Editing a nanobody against Aquincola acylphosphatase

The target is an acylphosphatase from Aquincola, or possibly one domain of it.

Target sequence: MMMNLAAPVRPTPVLDDPPEHWCARVRGHLHGTGYCDACVQTARRIGLAGWARNRKDGSVEVALHGSVAQLLEMRRWLADGPALAEVRSIEWRQVSCTASTSSRFERRLMV

Starting nanobody: QVQLAETGGGLVQPGGARTLSCAASESVSSMAAMGWYRQAPGKPRELVAEILSGGKTFYGDSLKGRFTISRDNAANTVNLQMNNLAPEDTALYYCNAYRFRGGILYRYWGQGTQVTVSS

The two are predicted to dock like this:
């Protein structure tokens, strides 16, 4: 959708859109709440590819690859997380598509 | 069918502020998400801000906390408050919305409003 200069006259169903790649950095009270594991579980249930990992600064880093509908559903979950988590902010960036070499969603080691 | 109309663009001095508004032909509370994207010449369109039906907000990582998205259900608008504007914020700003109809998710775009920051 990058070079679409004019607003479409009619709505566009998202089912036909190419998959997108996004990165997110989630900040808040996340460590000790199960946020990262729940994130992996949820992404797998939705059918996204990518990975999630804890960062030493307490944030959770997530790379997501999938359809617009899958990504919107995942955004909703990321904002809430598991019951004990408190999400204060999420920063998003669309990225190049080579970030994942797998059709799976992985938990990566903390960095 | 959802129609989106952006207002509030124009010429702004560096350091200035501006509010963009997106009016919708359907209730903004019925959207799964609404938001703002921008596209500068020669650059890909990028996320600025998004607000979900539950009120949670998301921002692009380049904004340095200077922008705030909000939904006004009474006015049926989604608004973008932009502060401390810089020439790098010069772009065509698009409102977009996502809405379920009959179990299918649809995306809608406005025509865009130009914001130009010049010194």
């Amino acid at each position: 959708m990058m070079m679409n200069l004019a607003a479409p006259v009619r709505p566009t169903p998202v089912l036909d859109d190419p998959p997108e790649h996004w990165c997110a950095r989630v900040r808040g009270h996340l460590h000790g709440t199960g946020y990262c594991d729940a994130c992996v579980q949820t992404a797998r249930r939705i059918g996204l590819a990518g990975w999630a990992r804890n960062r030493k600064d307490g944030s959770v880093e997530v790379a997501l690859h999938g359809s617009v509908a899958q990504l919107l559903e995942m955004r909703r979950w990321l904002a809430d997380g598991p019951a004990l988590a408190e999400v204060r902010s999420i920063e998003w960036r669309q990225v190049s598509c080579t970030a994942s070499t797998s059709s799976r969603f992985e938990r990566r080691l903390m960095v | 069918q959802v129609q989106l109309a952006e207002t509030g663009g124009g010429l702004v001095q560096p350091g200035g502020a501006r509010t963009l508004s997106c009016a919708a032909s359907e209730s903004v509370s019925s959207m799964a998400a609404m938001g703002w994207y921008r596209q500068a010449p020669g650059k890909p369109r990028e996320l600025v801000a998004e607000i979900l039906s539950g009120g949670k907000t998301f921002y692009g990582d380049s904004l340095k906390g200077r922008f705030t998205i909000s939904r006004d259900n009474a006015a049926n608008t989604v608004n973008l408050q932009m502060n401390n504007l810089a020439p790098e914020d010069t772009a065509l700003y698009y409102c977009n919305a996502y809405r379920f109809r009959g179990g299918i998710l649809y995306r809608y775009w406005g025509q865009g409003t130009q914001v130009t920051v010049s010194s």

The target's site spans a loop region around Pro11 to Asp17, a helical surface from Val68 to Asp80, and strands carrying Glu20, Trp22 and Ile90 to Arg93. Numbering is sequential along each chain and follows no antibody scheme.

All structures and outcomes here come from computation, and none has been measured. Every edit is to the binder, and each candidate is compared with the parent sequence, the best design up to that point.

Problem. How would binding shift with asparagine in place of Tyr59 and proline in place of Ile104?

Solution. It is predicted to strengthen, and both edits are kept. Position 59, in CDR2, retains its backbone hydrogen bond to the target's Trp92, while position 104, in CDR3, goes from grazing target Pro13 to grazing Leu15. The binder's Asp61 loses its backbone bond to Trp92 but meets target Glu91. These small shifts do not explain the gain or single out either edit.

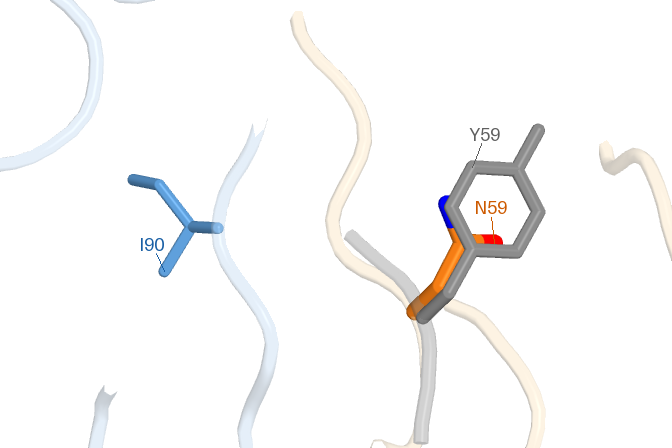
Asparagine in place of Tyr59 near target Ile90, with the old side chain gray, the new one orange and the target blue. Dashes in these pictures mark polar contacts in a single prediction; the text goes by what most predictions agree on, which may be fewer bonds.

Problem. In the model, do valine in place of Leu105 and isoleucine in place of Tyr108 tighten or loosen the complex?

Solution. They loosen the modelled complex greatly, so neither is kept. In the parent's CDR3, Leu105 rests against target Leu72 and Tyr108 against target Pro11. The candidate has no reliable placement on the target. Losing an aromatic ring against proline could be costly, but the edits cannot be separated here.

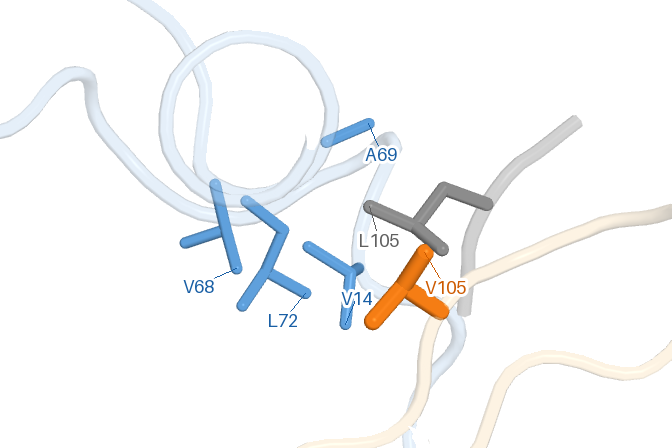
Valine in place of Leu105, with target Val14, Val68, Ala69 and Leu72.

Problem. What impact does leucine in place of Phe58 have on the bound state?

Solution. The computed bound state is strongly stabilised, and this becomes the parent sequence. Phe58, in CDR2, contacts the target's Arg75, Ala79, Ile90 and Trp92. Leucine gives up Ala79 and holds the rest, while the binder's Glu50 now nestles against Arg75, its salt-bridge partner. A smaller hydrophobic side chain may fit better between helix and strand.

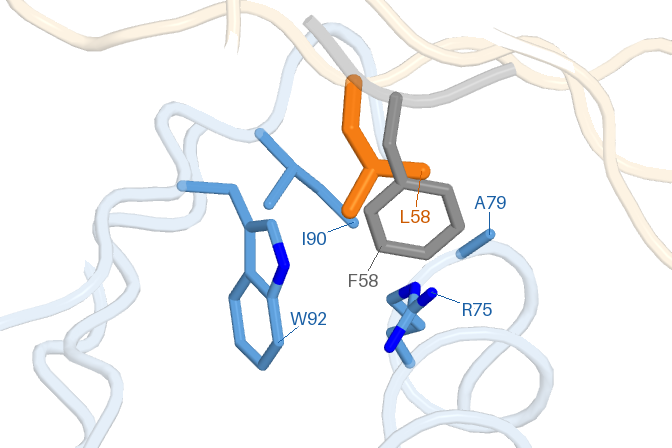
Leucine in place of Phe58, with target Arg75, Ala79, Ile90 and Trp92.

Problem. How would binding change with valine in place of Arg107 and histidine in place of Tyr108?

Solution. It is expected to weaken sharply, and the parent stands. Arg107 forms salt bridges with target Asp17 and Glu20, lies against Val68 and bonds to Thr12 through the backbone; Tyr108 covers target Pro11. The candidate's position is uncertain. Valine cannot pair with acidic residues, a plausible cause, though histidine may contribute.

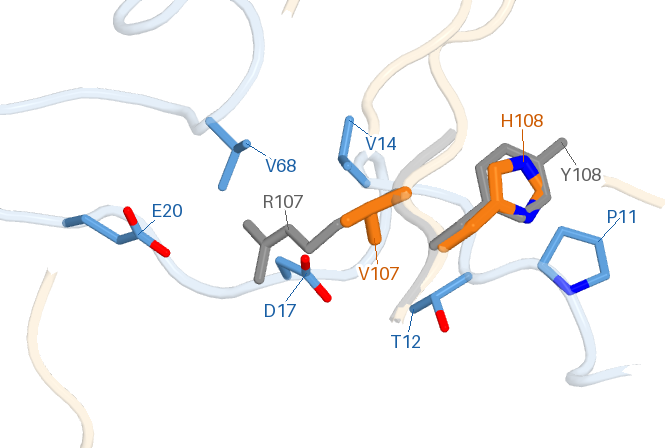
Valine in place of Arg107 and histidine in place of Tyr108, laid onto the parent's pose near target Pro11, Asp17 and Glu20.

Problem. Is the modelled complex tighter or looser with asparagine in place of Leu58 and phenylalanine in place of Tyr98?

Solution. It is predicted to be looser, and both edits are dropped. Asn58 hydrogen-bonds to target Trp92 but loses leucine's contacts with Arg75 and Ile90. Phe98, in CDR3, keeps tyrosine's contacts with target Val68 and Leu72 and adds Val14. The lost hydrophobic packing at 58 seems the likelier cause, though neither edit is isolated.

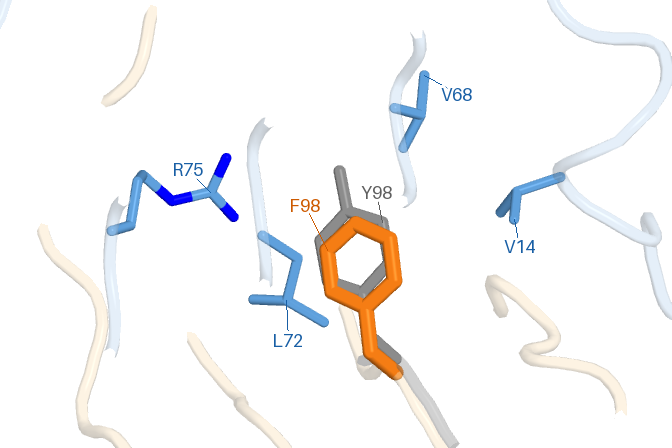
Phenylalanine in place of Tyr98, with target Val14, Val68, Leu72 and Arg75.

Problem. How does serine in place of Tyr106 affect the bound state?

Solution. The predicted bound state is severely destabilised, so tyrosine stays. Its ring lies against target Pro11 and Pro13, and with serine the model finds no dependable arrangement. Aromatic faces stack well on proline rings, and small, polar serine probably leaves that surface uncovered.

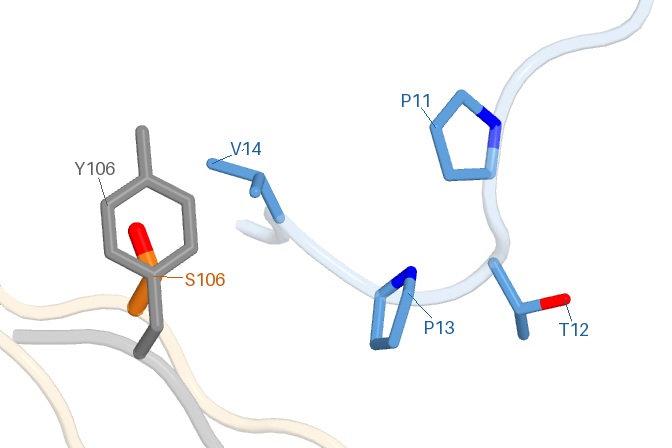
Serine in place of Tyr106, with target Pro11, Thr12, Pro13 and Val14.

Problem. How would binding shift if the binder took on aspartate in place of Asn59?

Solution. It is predicted to weaken greatly, and asparagine is retained. Both residues make backbone hydrogen bonds to target Ile90 and Trp92, so their direct contacts do not explain the result. Elsewhere, the binder's Glu50 and Lys64 lose packing against target Arg75 and Glu91, respectively. An added negative charge near Glu91 may be unwelcome.

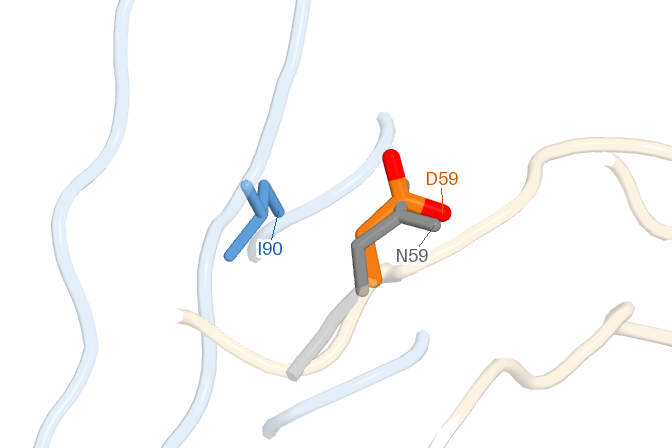
Aspartate in place of Asn59, beside target Ile90.

Problem. Do leucine in place of Tyr106 and arginine in place of Tyr108 tighten or loosen the complex?

Solution. They loosen it markedly in the model, and the parent is unchanged. Tyr106 covers target Pro11 and Pro13, and Tyr108 also meets Pro11. With both rings gone, no trustworthy pose emerges. The prolines may favour flat aromatic partners, but either edit could be responsible.

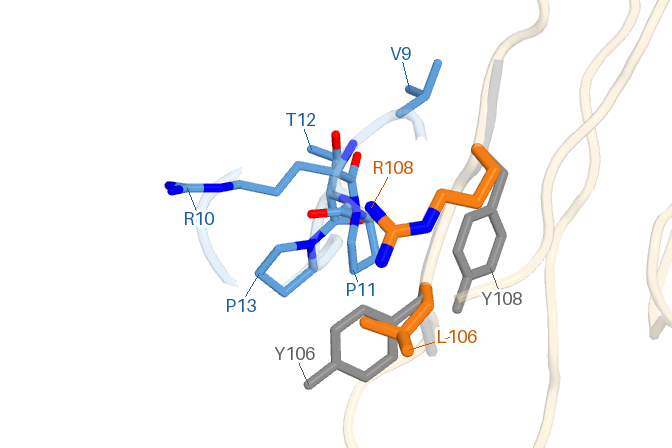
Leucine in place of Tyr106 and arginine in place of Tyr108, laid onto the parent's pose beside target Val9 to Pro13.

Problem. How would you characterise the impact of arginine in place of Lys56 and phenylalanine in place of Leu58?

Solution. The modelled bound state is strongly destabilised, and neither edit survives. In CDR2, Arg56 gains a salt bridge with target Asp80 but loses lysine's hydrogen bond to the backbone of Ala79. Phe58 regains contact with Ala79, while the binder's Glu50 stops packing against target Arg75. This mirrors the earlier comparison at 58, so phenylalanine may explain much of the loss; arginine's own effect is unknown.

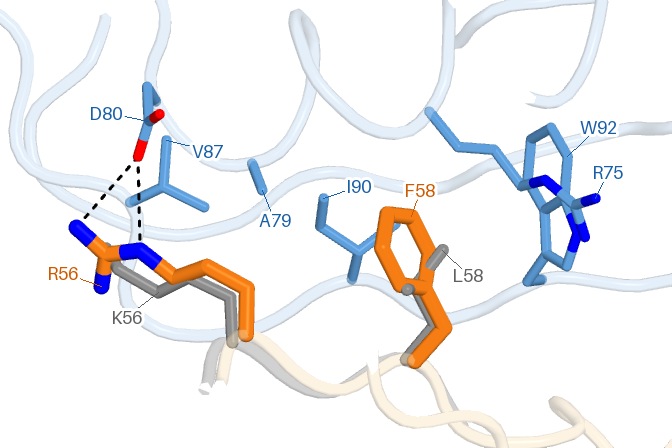
Arginine in place of Lys56 and phenylalanine in place of Leu58, with target Arg75, Ala79, Asp80, Ile90 and Trp92.

Problem. What would happen to binding with arginine in place of Tyr106?

Solution. It is expected to weaken steeply, so the edit is discarded. Tyrosine's packing on target Pro11 and Pro13 gives way to an unresolved pose. Arginine is large but flexible and charged; together with the serine result, this suggests that the prolines need a nonpolar face and that length alone is insufficient.

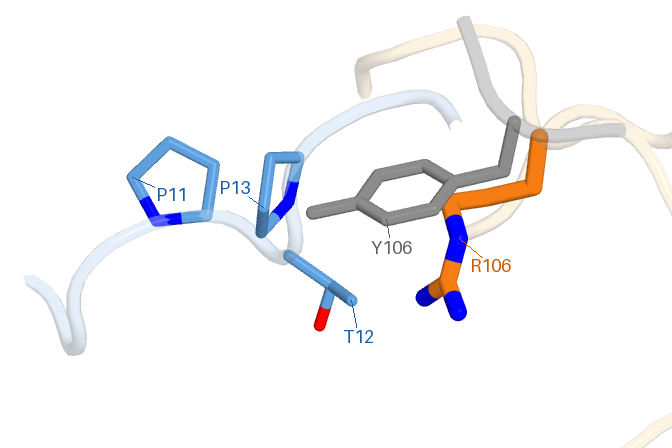
Arginine in place of Tyr106, with target Pro11, Thr12 and Pro13.

Problem. In the model, do valine in place of Ala33 and proline in place of Leu105 tighten or loosen the complex?

Solution. They loosen the computed complex greatly, and the parent remains. Ala33, in CDR1, only brushes target Leu72. Leu105 sits against target Val14, Ala69 and Leu72 and forms a backbone hydrogen bond with Val14. The candidate cannot be placed reliably. Proline lacks a backbone NH and could disrupt that pairing, although crowding by Val33 is also possible.

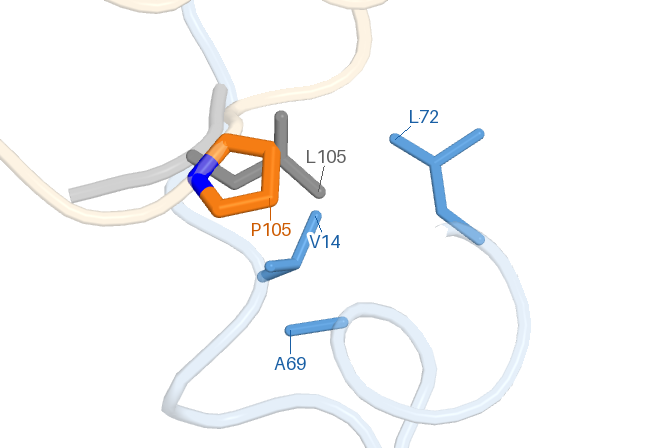
Proline in place of Leu105, laid onto the parent's pose with target Val14, Ala69 and Leu72.

Problem. What do leucine in place of Ala32 and asparagine in place of Tyr98 do to the bound state?

Solution. They are predicted to destabilise it severely, and both are left behind. Ala32, in CDR1, skims target Leu72 and Arg76, while Tyr98 lies on target Val68 and Leu72. No firm pose results. Asparagine may be too small and polar for that hydrophobic patch, or leucine too bulky at 32.

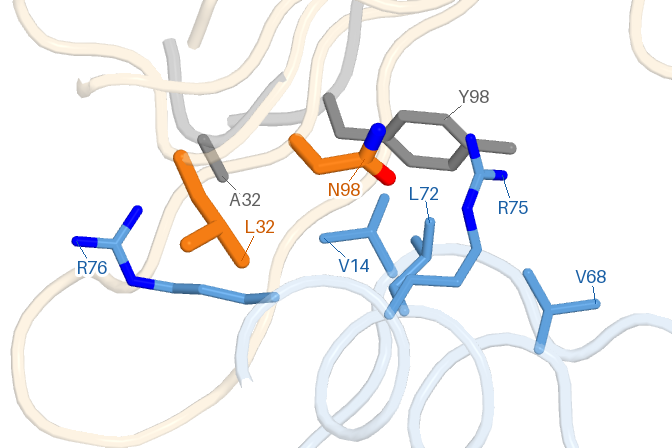
Leucine in place of Ala32 and asparagine in place of Tyr98, with target Val68, Leu72 and Arg76.

Problem. How would binding shift with asparagine in place of Leu58 and glutamate in place of Leu105?

Solution. It is predicted to weaken greatly, leaving the parent in place. Leu58 packs against target Arg75, Ile90 and Trp92, and Leu105 against target Val14, Ala69 and Leu72. The new contacts cannot be modelled with confidence. Asn58 still allowed a pose earlier, which casts suspicion on putting glutamate's charge among hydrophobic residues.

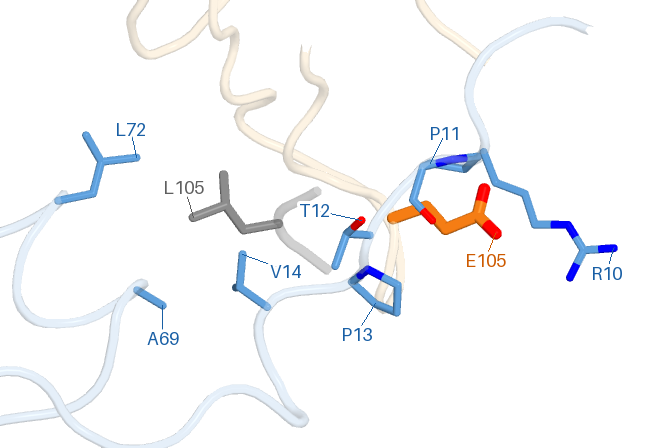
Glutamate in place of Leu105, laid onto the parent's pose with target Val14, Ala69 and Leu72.

Problem. Does the complex tighten or loosen with isoleucine in place of Tyr106 and leucine in place of Arg107?

Solution. The modelled complex loosens sharply, and neither edit is adopted. The candidate, whose pose is uncertain, lacks both the ring against target Pro11 and Pro13 and the charge that pairs with target Asp17 and Glu20. Either loss could suffice; hydrophobic bulk apparently cannot replace both.

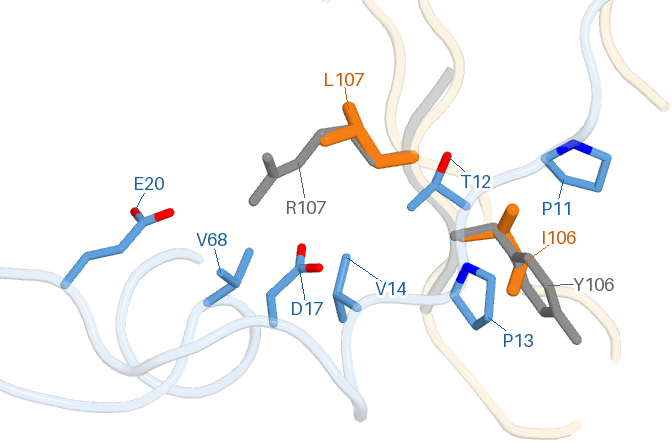
Isoleucine in place of Tyr106 and leucine in place of Arg107, laid onto the parent's pose near target Pro11, Pro13, Asp17 and Glu20.

Problem. How is the bound state affected by arginine in place of Ser53 and isoleucine in place of Leu58?

Solution. It is strongly destabilised in the prediction, and the parent holds. Ser53, in CDR2, hydrogen-bonds to target Arg76, and Leu58 meets target Arg75, Ile90 and Trp92. The candidate finds no convincing position. Arg53 might repel Arg76, or isoleucine's earlier branching might fit poorly at 58.

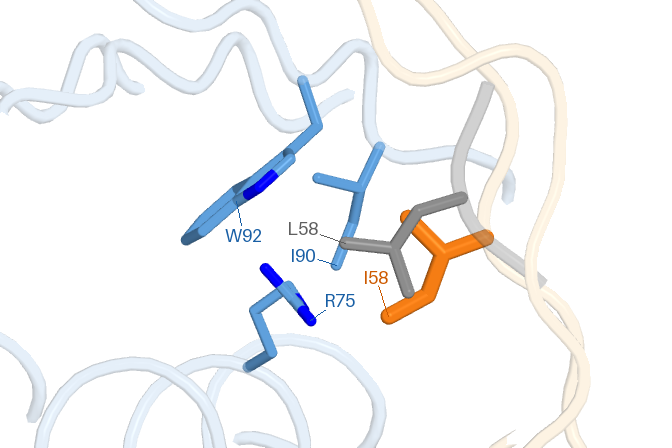
Isoleucine in place of Leu58, with target Arg75, Ile90 and Trp92.

Problem. How would binding respond to glutamine in place of Ser53 and isoleucine in place of Lys56?

Solution. It is expected to weaken greatly, so both edits are dropped. Gln53 loses serine's hydrogen bond to target Arg76 and makes no lasting contact. Ile56 still touches target Ala79 but cannot bond to its backbone as lysine does. Losing these polar links to the helix plausibly explains the decline, though their shares are unknown.

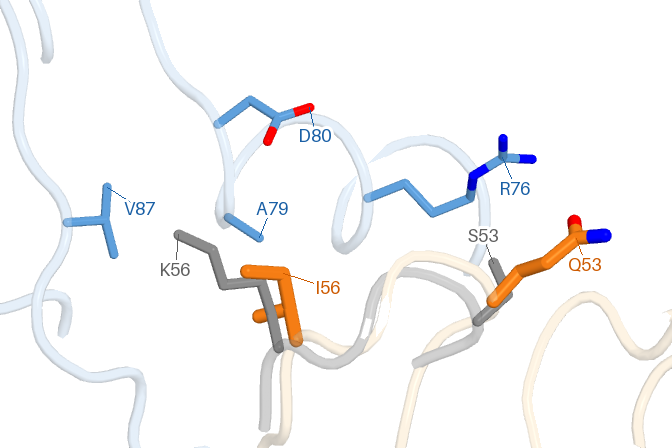
Glutamine in place of Ser53 and isoleucine in place of Lys56, with target Arg76, Ala79 and Asp80.

Problem. In the model, do isoleucine in place of Phe100 and valine in place of Leu105 tighten or loosen the complex?

Solution. They tighten the modelled complex, and both enter the parent sequence. Position 100, in CDR3, only grazes target Arg76 before and after. Val105 preserves leucine's backbone bond to target Val14 and its packing with Val14, Ala69 and Leu72. The binder's Tyr37 gains contact with target Trp22, while its Arg107 loses the backbone bond to Thr12. The source of the gain is unclear. Valine is tolerated here, however, hinting that Ile108 was the trouble in their earlier pairing.

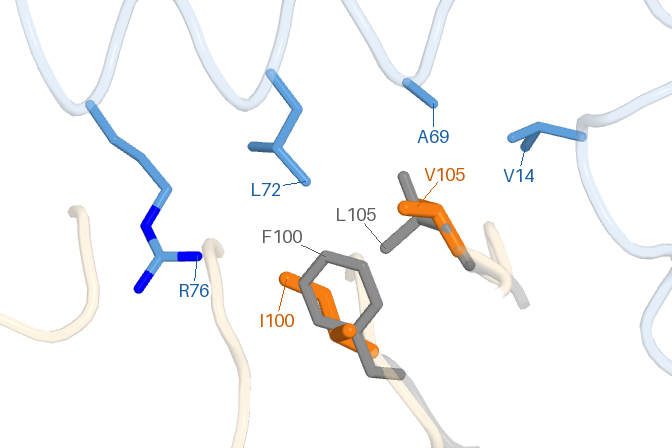
Isoleucine in place of Phe100 and valine in place of Leu105, with target Val14, Ala69, Leu72 and Arg76.

Problem. What impact do threonine in place of Tyr98 and tryptophan in place of Tyr106 have on the bound state?

Solution. The computed bound state is severely destabilised, and neither is kept. The parent's tyrosines cover target Val68 and Leu72 from position 98, and target Pro11 and Pro13 from 106. The candidate has no credible pose. Threonine may cover too little, or tryptophan may be too large, so whether another aromatic residue could serve at 106 stays open.

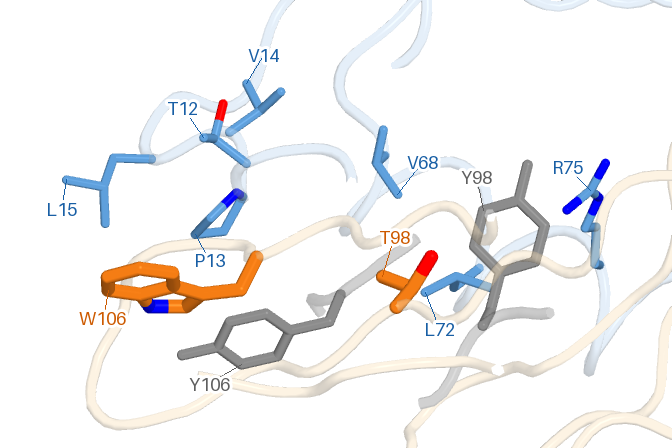
Threonine in place of Tyr98 and tryptophan in place of Tyr106, with target Pro13, Val68 and Leu72.

The best design overall carries Leu58, Asn59, Ile100, Pro104 and Val105. It is predicted to bind far better than the starting nanobody, with a confidently modelled interface.

Final sequence: QVQLAETGGGLVQPGGARTLSCAASESVSSMAAMGWYRQAPGKPRELVAEILSGGKTLNGDSLKGRFTISRDNAANTVNLQMNNLAPEDTALYYCNAYRIRGGPVYRYWGQGTQVTVSS

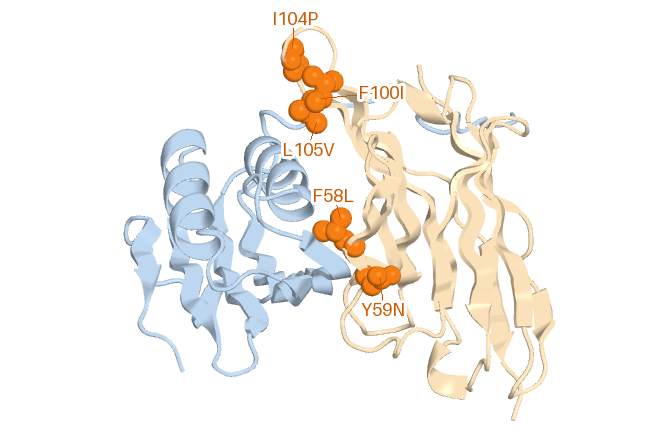
The final complex, with the target pale blue, the binder pale orange and side chains that differ from the start as orange spheres.

On the CDR2 side, the predictions favour leucine over phenylalanine at 58, against target Arg75, Ile90 and Trp92, and neutral asparagine over aspartate at 59, where the backbone pairs with the target's strand. With less certainty, they favour keeping Ser53 and Lys56 for hydrogen bonds to the helix. The binder's Glu50 and Asp61 form salt bridges with target Arg75 and Arg93, and its Tyr37 and Leu47 meet target Trp22, though none of these is tested by an edit.

In CDR3, the predictions favour an aromatic ring at 98 over target Val68 and Leu72, a compact hydrophobic residue at 105 that can bond to the backbone of target Val14, tyrosines at 106 and 108 against the target's prolines, and arginine at 107 facing target Asp17 and Glu20. The evidence is most direct at 106, since the others change only in pairs. The predictions argue against small polar or charged residues on these hydrophobic patches, proline at 105, and removing the positive charge at 107.